Minibinder variants against a ModE family regulator

The target is a putative ModE family transcriptional regulator from Archaeoglobales.

Target sequence: MSIIELKFRIWIEKDGEFLMGKGGAEILKAIKKHGSISKASKELEMSYRYVWGYIKKMEEKLGKRIVETKRGGEKGGESSLTELAEKLLEVYEEAEKAFERKIEELRDSIKF

Starting binder: MSEEVKEFLKKVGEKAEELINYLLETTDLSQDEILLEVFDLIADLFKANGYEELFMKPKFEPFMDEVIETLARLYKEHMARQ

The predicted pose of the binder on its target:
Amino acid sequence: MSIIELKFRIWIEKDGEFLMGKGGAEILKAIKKHGSISKASKELEMSYRYVWGYIKKMEEKLGKRIVETKRGGEKGGESSLTELAEKLLEVYEEAEKAFERKIEELRDSIKF
Amino acid sequence: MSEEVKEFLKKVGEKAEELINYLLETTDLSQDEILLEVFDLIADLFKANGYEELFMKPKFEPFMDEVIETLARLYKEHMARQ
């Protein structure tokens, strides 16, 4: 039995250039969860260099930090999202939820 | 890979190890924090030497893994001496 489904992709641009998509949202979410780029990369099964590079490219395009390290504490310091990164992730996730809701509303329209 | 690039990577590895040892001796940074600083250094060295477009090429992944492993070893040795 064949299933026909509506899918979507979301990405954020800056000045007409790609800034982040689903992969970037997953990276930011994992860093927020773990407080560590290294642990985030392991969870996502991505190389450290790839995750690091993704973040650095975002920062280059934005001219602002996305991830920052707090001063060393009892745990030896942590990586965390900046306020800008939190906002980008929030916007991405809200858009994603909106499209998921709309796809559900349209499900009956693509019955074949 | 060219002999010029191989010699460059050797020097980058030496500078990375120097930075690792410096941070271990002078800070309380975690292994993850040191790795971040080391990759910043490596990227800067690639850029300064005209190799910035090569930094993400897959053929350099073994070198990056070697740096990560070197940090893990030196960090473990440092913690054993505490």
């Amino acid at each position: 039995m064949s299933i026909i489904e509506l899918k979507f992709r979301i990405w954020i641009e800056k000045d007409g250039e790609f800034l982040m998509g689903k992969g970037g949202a997953e990276i930011l979410k994992a860093i927020k969860k773990h407080g560590s780029i290294s642990k985030a990369s392991k969870e996502l099964e991505m190389s450290y260099r790839y995750v690091w590079g993704y973040i650095k490219k975002m920062e280059e395009k934005l001219g602002k930090r996305i991830v920052e390290t707090k001063r060393g504490g009892e745990k030896g310091g942590e990586s965390s999202l900046t306020e800008l990164a939190e906002k980008l992730l929030e916007v991405y996730e809200e858009a994603e939820k909106a499209f998921e809701r709309k796809i559900e509303e349209l499900r009956d329209s693509i019955k074949f | 890979m060219s002999e010029e690039v191989k010699e460059f990577l050797k020097k980058v590895g030496e500078k990375a190890e120097e930075l690792i040892n410096y941070l271990l001796e002078t800070t309380d940074l975690s292994q993850d924090e040191i790795l971040l600083e080391v990759f910043d250094l490596i990227a800067d060295l690639f850029k300064a030497n005209g190799y910035e477009e090569l930094f993400m090429k897959p053929k350099f992944e073994p070198f990056m893994d070697e740096v990560i492993e070197t940090l893990a070893r030196l960090y473990k040795e440092h913690m054993a001496r505490q």

All structures and binding outcomes here are computed predictions, not measurements.

1. Met64Phe changes a residue in binder helix 4 that rests against target Arg49. The variant is predicted to be strongly affinity-enhancing and becomes the current lead. Phe64 meets the same arginine, and its flat ring probably supports that long side chain better than flexible methionine does. Other contacts shift too, with binder Met56 gaining a backbone hydrogen bond to Arg49 as binder Phe55 loses one.

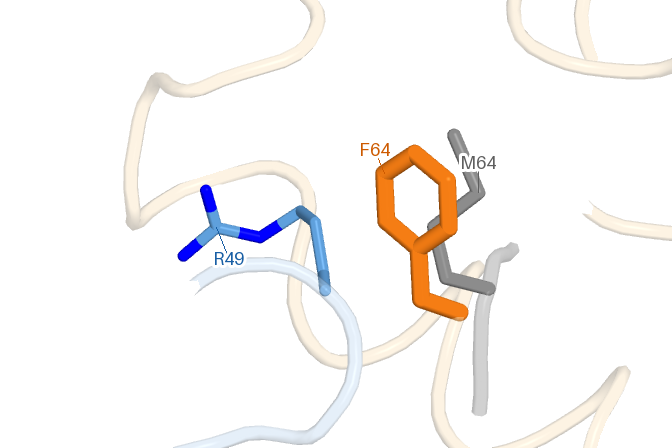
Met64Phe beside target Arg49, with the old side chain in gray, the new one in orange and the target in blue. Here and below, any dashes link polar atoms that lie close in one sampled model; the description keeps to bonds found in a majority of the models.

2. Leu35His replaces a helix 2 leucine that lies against target Tyr48. If we introduce it, we expect much looser binding, so the current lead stands. The mutant cannot be placed reliably on the target, leaving its contacts unknown. A polar histidine may be a poor substitute for a hydrophobic side chain against the tyrosine ring.

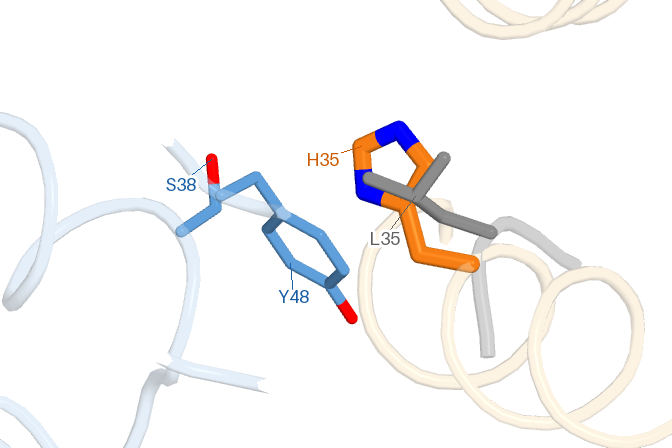
Leu35His with target Ser38 and Tyr48.

3. Glu33Ile removes a helix 2 charge that touches target Arg71 and Gly77. Adding this swap should make predicted binding tighter, and it is carried forward. Ile33 contacts target Thr69, Gly77 and Glu78, while binder Ser30 gains a backbone-to-backbone hydrogen bond with target Gly76. A nonpolar side chain likely settles more easily against this strand and loop, especially beside the acidic Glu78.

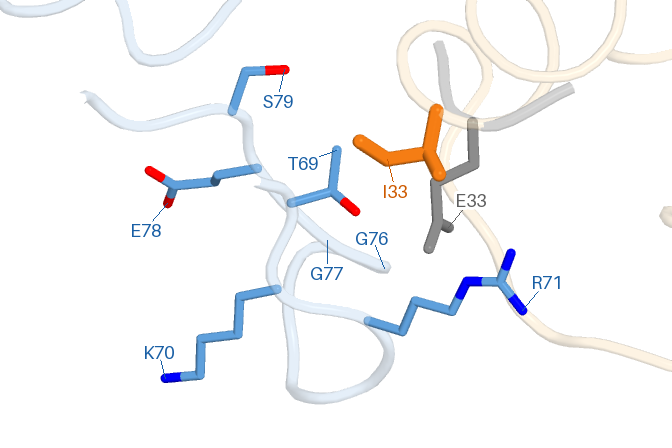
Glu33Ile among target Thr69, Arg71, Gly77, Glu78 and their neighbors.

4. Asp40Glu lengthens a helix 2 residue that hydrogen-bonds to target Trp52 and forms a salt bridge with target Lys56. Assuming the binder acquires it, the modelled complex is about as stable as before, and the current lead keeps Asp40. Glu40 retains the salt bridge and leans on Trp52 without the hydrogen bond. The site appears to tolerate the extra length while the pairing with lysine survives.

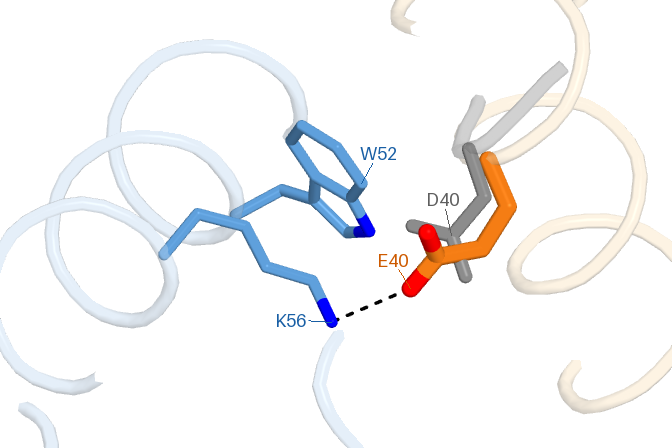
Asp40Glu with target Trp52 and Lys56.

5. Asp40Phe puts an aromatic ring in place of the same aspartate, the partner of target Trp52 and Lys56. This mutant is computed to be affinity-lowering and is set aside. Phe40 touches both residues but makes neither a hydrogen bond nor a salt bridge. Packing alone probably fails to compensate for leaving the lysine's charged tip without a polar partner.

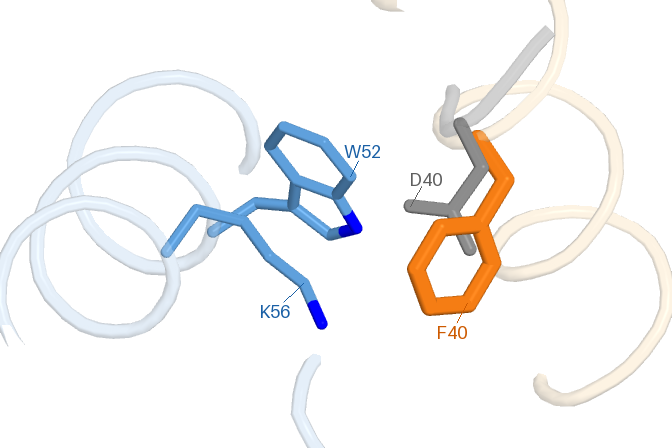
Asp40Phe next to target Trp52 and Lys56.

6. Met56Phe alters a helix 3 residue in contact with target Arg49. If we introduce it, predicted binding holds steady, and Met56 stays. Phe56 keeps the arginine contact and also reaches target Gly53. That addition brings no clear benefit, suggesting that either hydrophobic side chain covers this patch adequately.

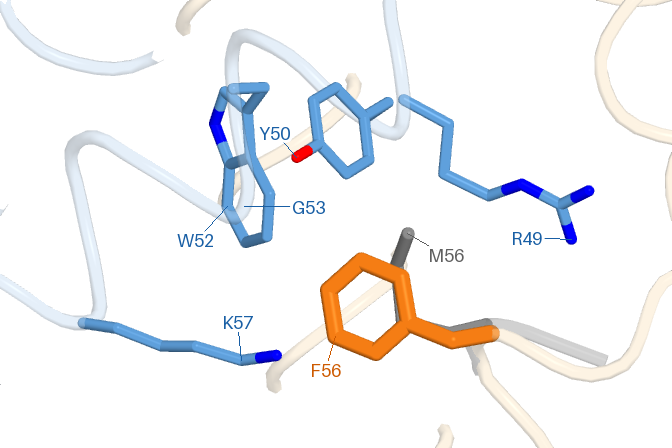
Met56Phe with target Arg49, Tyr50, Trp52, Gly53 and Lys57.

7. Asp40Gln substitutes a neutral amide for the aspartate bonded to target Trp52 and Lys56. Adding it should leave modelled binding about the same, and the current lead is unchanged. Gln40 rests on Trp52 and hydrogen-bonds to Lys56. Taken with the glutamate and phenylalanine mutants, this suggests that position 40 needs a polar group for the lysine, but not necessarily a negative charge.

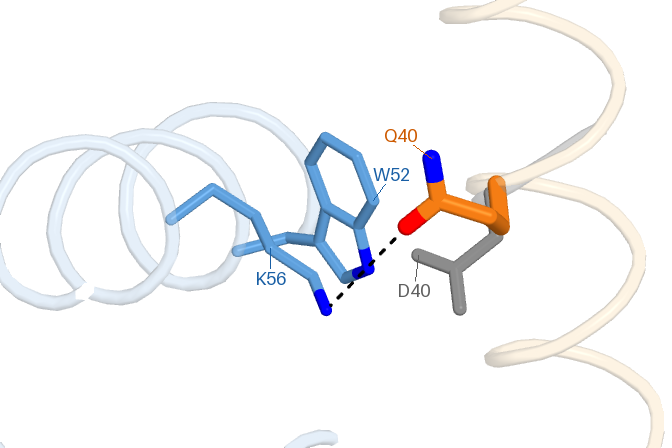
Asp40Gln alongside target Trp52 and Lys56.

8. Phe64Val exchanges the helix 4 ring lying against target Arg49 for a small, branched side chain. With this swap, the complex is predicted to be far less stable, so Phe64 remains. Val64 still touches Arg49, so the contacts alone do not explain the drop. Since phenylalanine outranks both methionine and valine, its broad aromatic face is probably what matters.

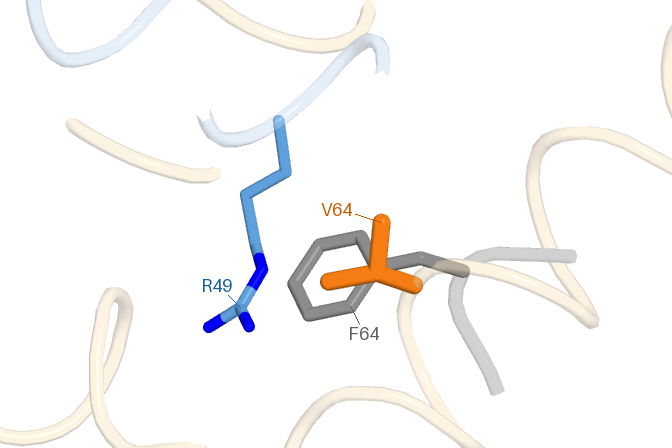
Phe64Val beside target Arg49.

9. Phe60Arg and Glu61Ile come together. Binder Phe60, in a loop, only grazes target Arg49, while binder Glu61, in helix 4, forms a salt bridge with it. The double mutant is predicted to be sharply affinity-lowering and is not kept. Arg60 just brushes target Ser47, and Ile61 has no consistent partner. Losing the salt bridge and placing a positive charge near Arg49 could each hurt, but the two effects cannot be separated.

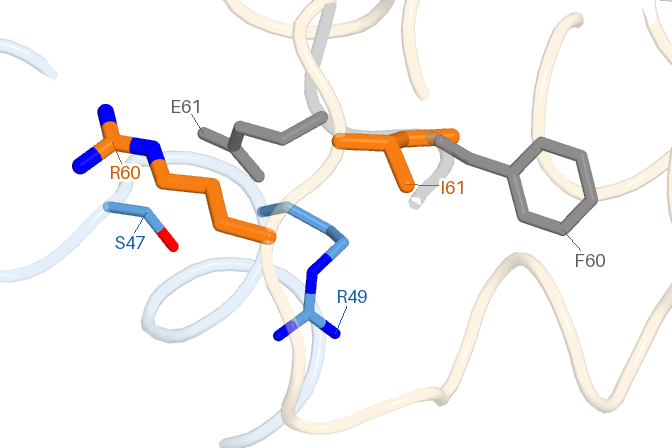
Phe60Arg and Glu61Ile with target Ser47 and Arg49.

10. Leu29Ile reshapes a binder loop residue that sits against target Arg71. If we make this swap, we expect little change in binding, and the current lead retains leucine. Ile29 meets the same arginine, so the branching of the side chain seems to matter little here.

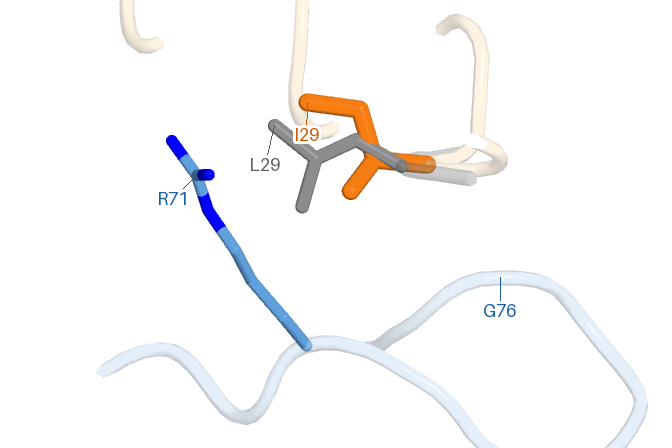
Leu29Ile near target Arg71 and Gly76.

11. Lys57His changes a binder loop residue whose backbone hydrogen-bonds to target Arg49. Adding it should make no real difference to computed binding, and it is not carried forward. His57 makes the same bond, presumably because a main-chain contact depends little on which side chain is attached.

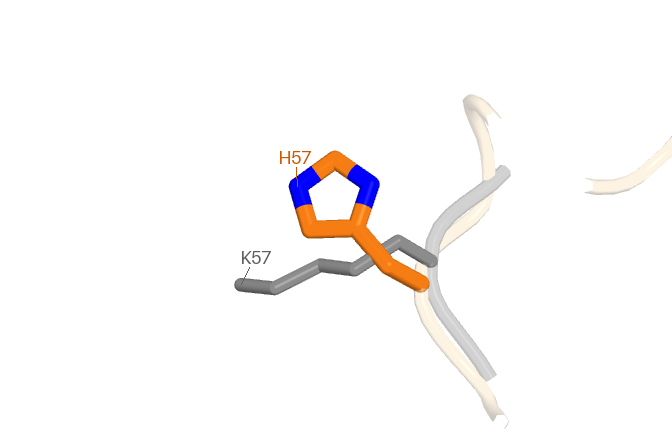
Lys57His on the binder, with no target residue near enough to draw.

12. Ser30Tyr enlarges a binder loop residue that nestles against target Gly76, pairs with it backbone to backbone, and hydrogen-bonds to the backbone of target Gly77. Assuming the binder acquires it, the modelled complex is less stable, so serine stays. Tyr30 keeps the Gly76 contacts and reaches target Lys75, but loses the bond to Gly77. The short serine probably holds its hydroxyl against this glycine-rich loop in a way tyrosine cannot.

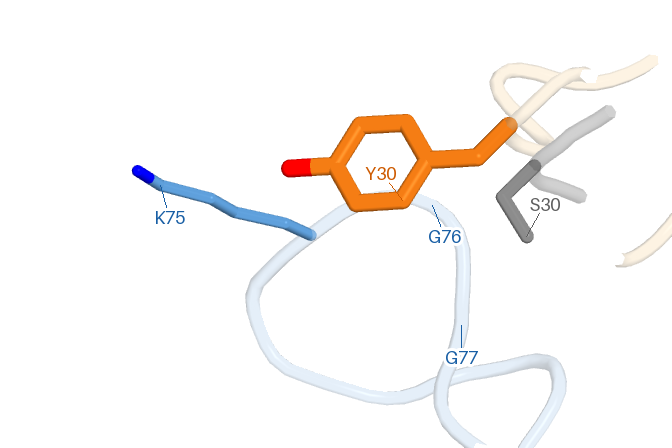
Ser30Tyr with target Lys75, Gly76 and Gly77.

13. Asp40Glu and Ala43Tyr are combined in helix 2, where Asp40 bonds to target Trp52 and Lys56 and Ala43 touches Trp52. The variant is predicted to be affinity-enhancing, and both swaps enter the current lead. Glu40 keeps the Lys56 salt bridge. Tyr43 spreads across target Trp52, Lys56 and Glu60 and hydrogen-bonds to that glutamate, which also gains a salt bridge from binder Lys47. Because Asp40Glu alone is neutral, the gain likely comes from the tyrosine's reach along the target helix, though the swaps may cooperate.

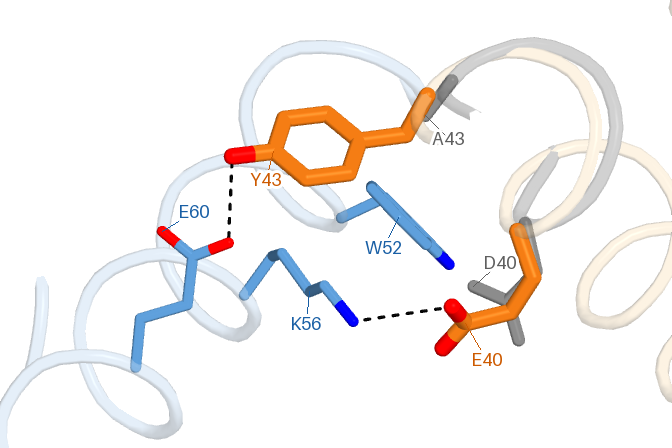
Asp40Glu and Ala43Tyr with target Trp52, Lys56 and Glu60.

14. Phe55Tyr adds a hydroxyl to a helix 3 residue that lies against target Arg49 and Trp52 and hydrogen-bonds to the arginine through its backbone. If we introduce it, the prediction is looser binding, and Phe55 is retained. Tyr55 preserves those contacts, but others disappear, including the salt bridge from binder Lys47 to target Glu60. Making room for the hydroxyl may shift how the binder sits.

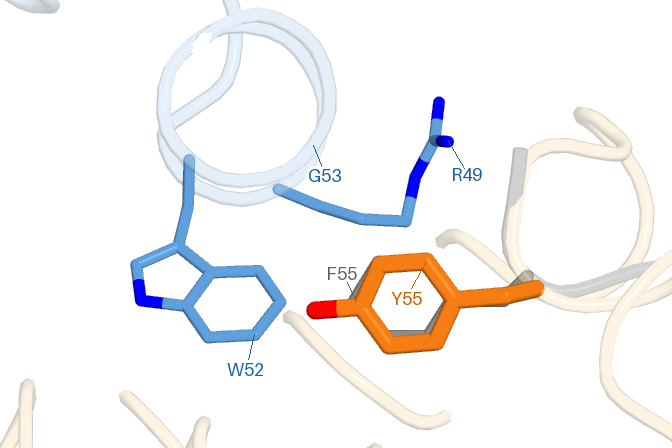
Phe55Tyr beside target Arg49, Trp52 and Gly53.

15. Ile33Leu changes the helix 2 residue that contacts target Thr69, Gly77 and Glu78. Adding it should leave predicted binding much as it is, and isoleucine stays. Leu33 touches Thr69 and Gly77 but not Glu78, and binder Glu37 loses its salt bridge to target Arg71. Both isomers do well here, so nonpolar character seems more important than exact shape.

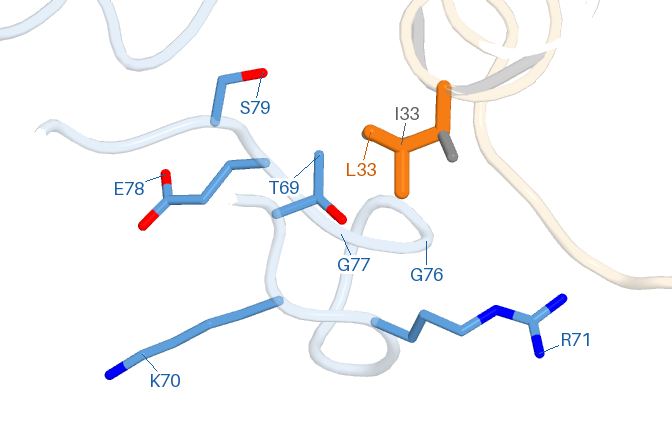
Ile33Leu among target Thr69, Arg71, Gly77, Glu78 and adjacent residues.

16. Ile68Val shortens a helix 4 residue resting on target Tyr48. Assuming the binder acquires it, the complex is expected to be about as stable as before, and the current lead stands. Val68 still reaches the tyrosine, so the missing carbon apparently contributes little.

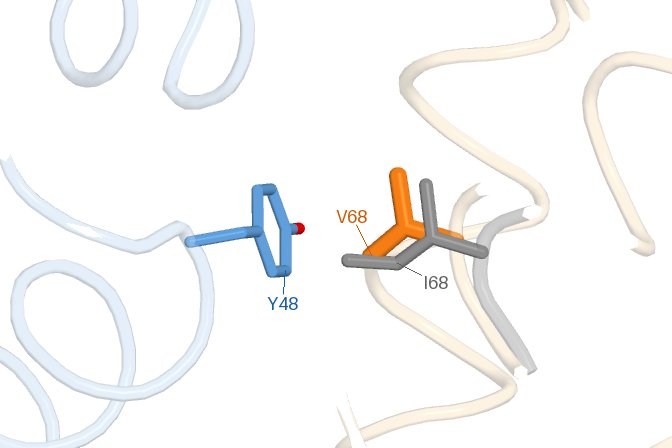
Ile68Val next to target Tyr48.

The best design overall is mutant 13, which carries Glu33Ile, Asp40Glu, Ala43Tyr and Met64Phe. It ranks far above the starting binder in predicted binding, and its interface is modelled with confidence.

Final binder: MSEEVKEFLKKVGEKAEELINYLLETTDLSQDIILLEVFELIYDLFKANGYEELFMKPKFEPFFDEVIETLARLYKEHMARQ

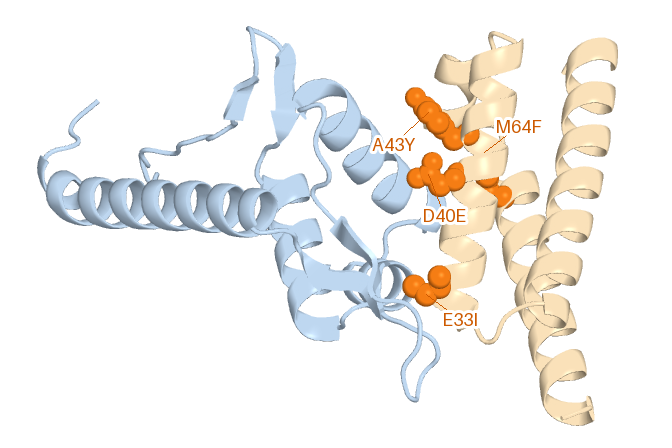
The final complex, with the target in pale blue, the binder in pale orange and the side chains that differ from the start as orange spheres.

The predictions favor a binder that covers the target's helical surface from Tyr48 to Glu60 with aromatic and other hydrophobic side chains. Binder Phe39, Phe55 and Phe64 gather around target Arg49, with binder Glu61 supplying a countercharge, although Phe39 is never varied. Toward target Lys56 and Glu60, the preferred arrangement is tyrosine at binder position 43 and a polar partner for the lysine at 40. Leucine at 35 suits target Tyr48. Against the target's glycine-rich loop and its flanking strands, serine is favored at 30, and isoleucine or leucine at 33.

Binder positions 29, 56, 57 and 68 tolerate the swaps tried. The predictions argue against histidine at 35, phenylalanine at 40, tyrosine at 30 or 55, giving up the ring at 64, and combining arginine at 60 with isoleucine at 61.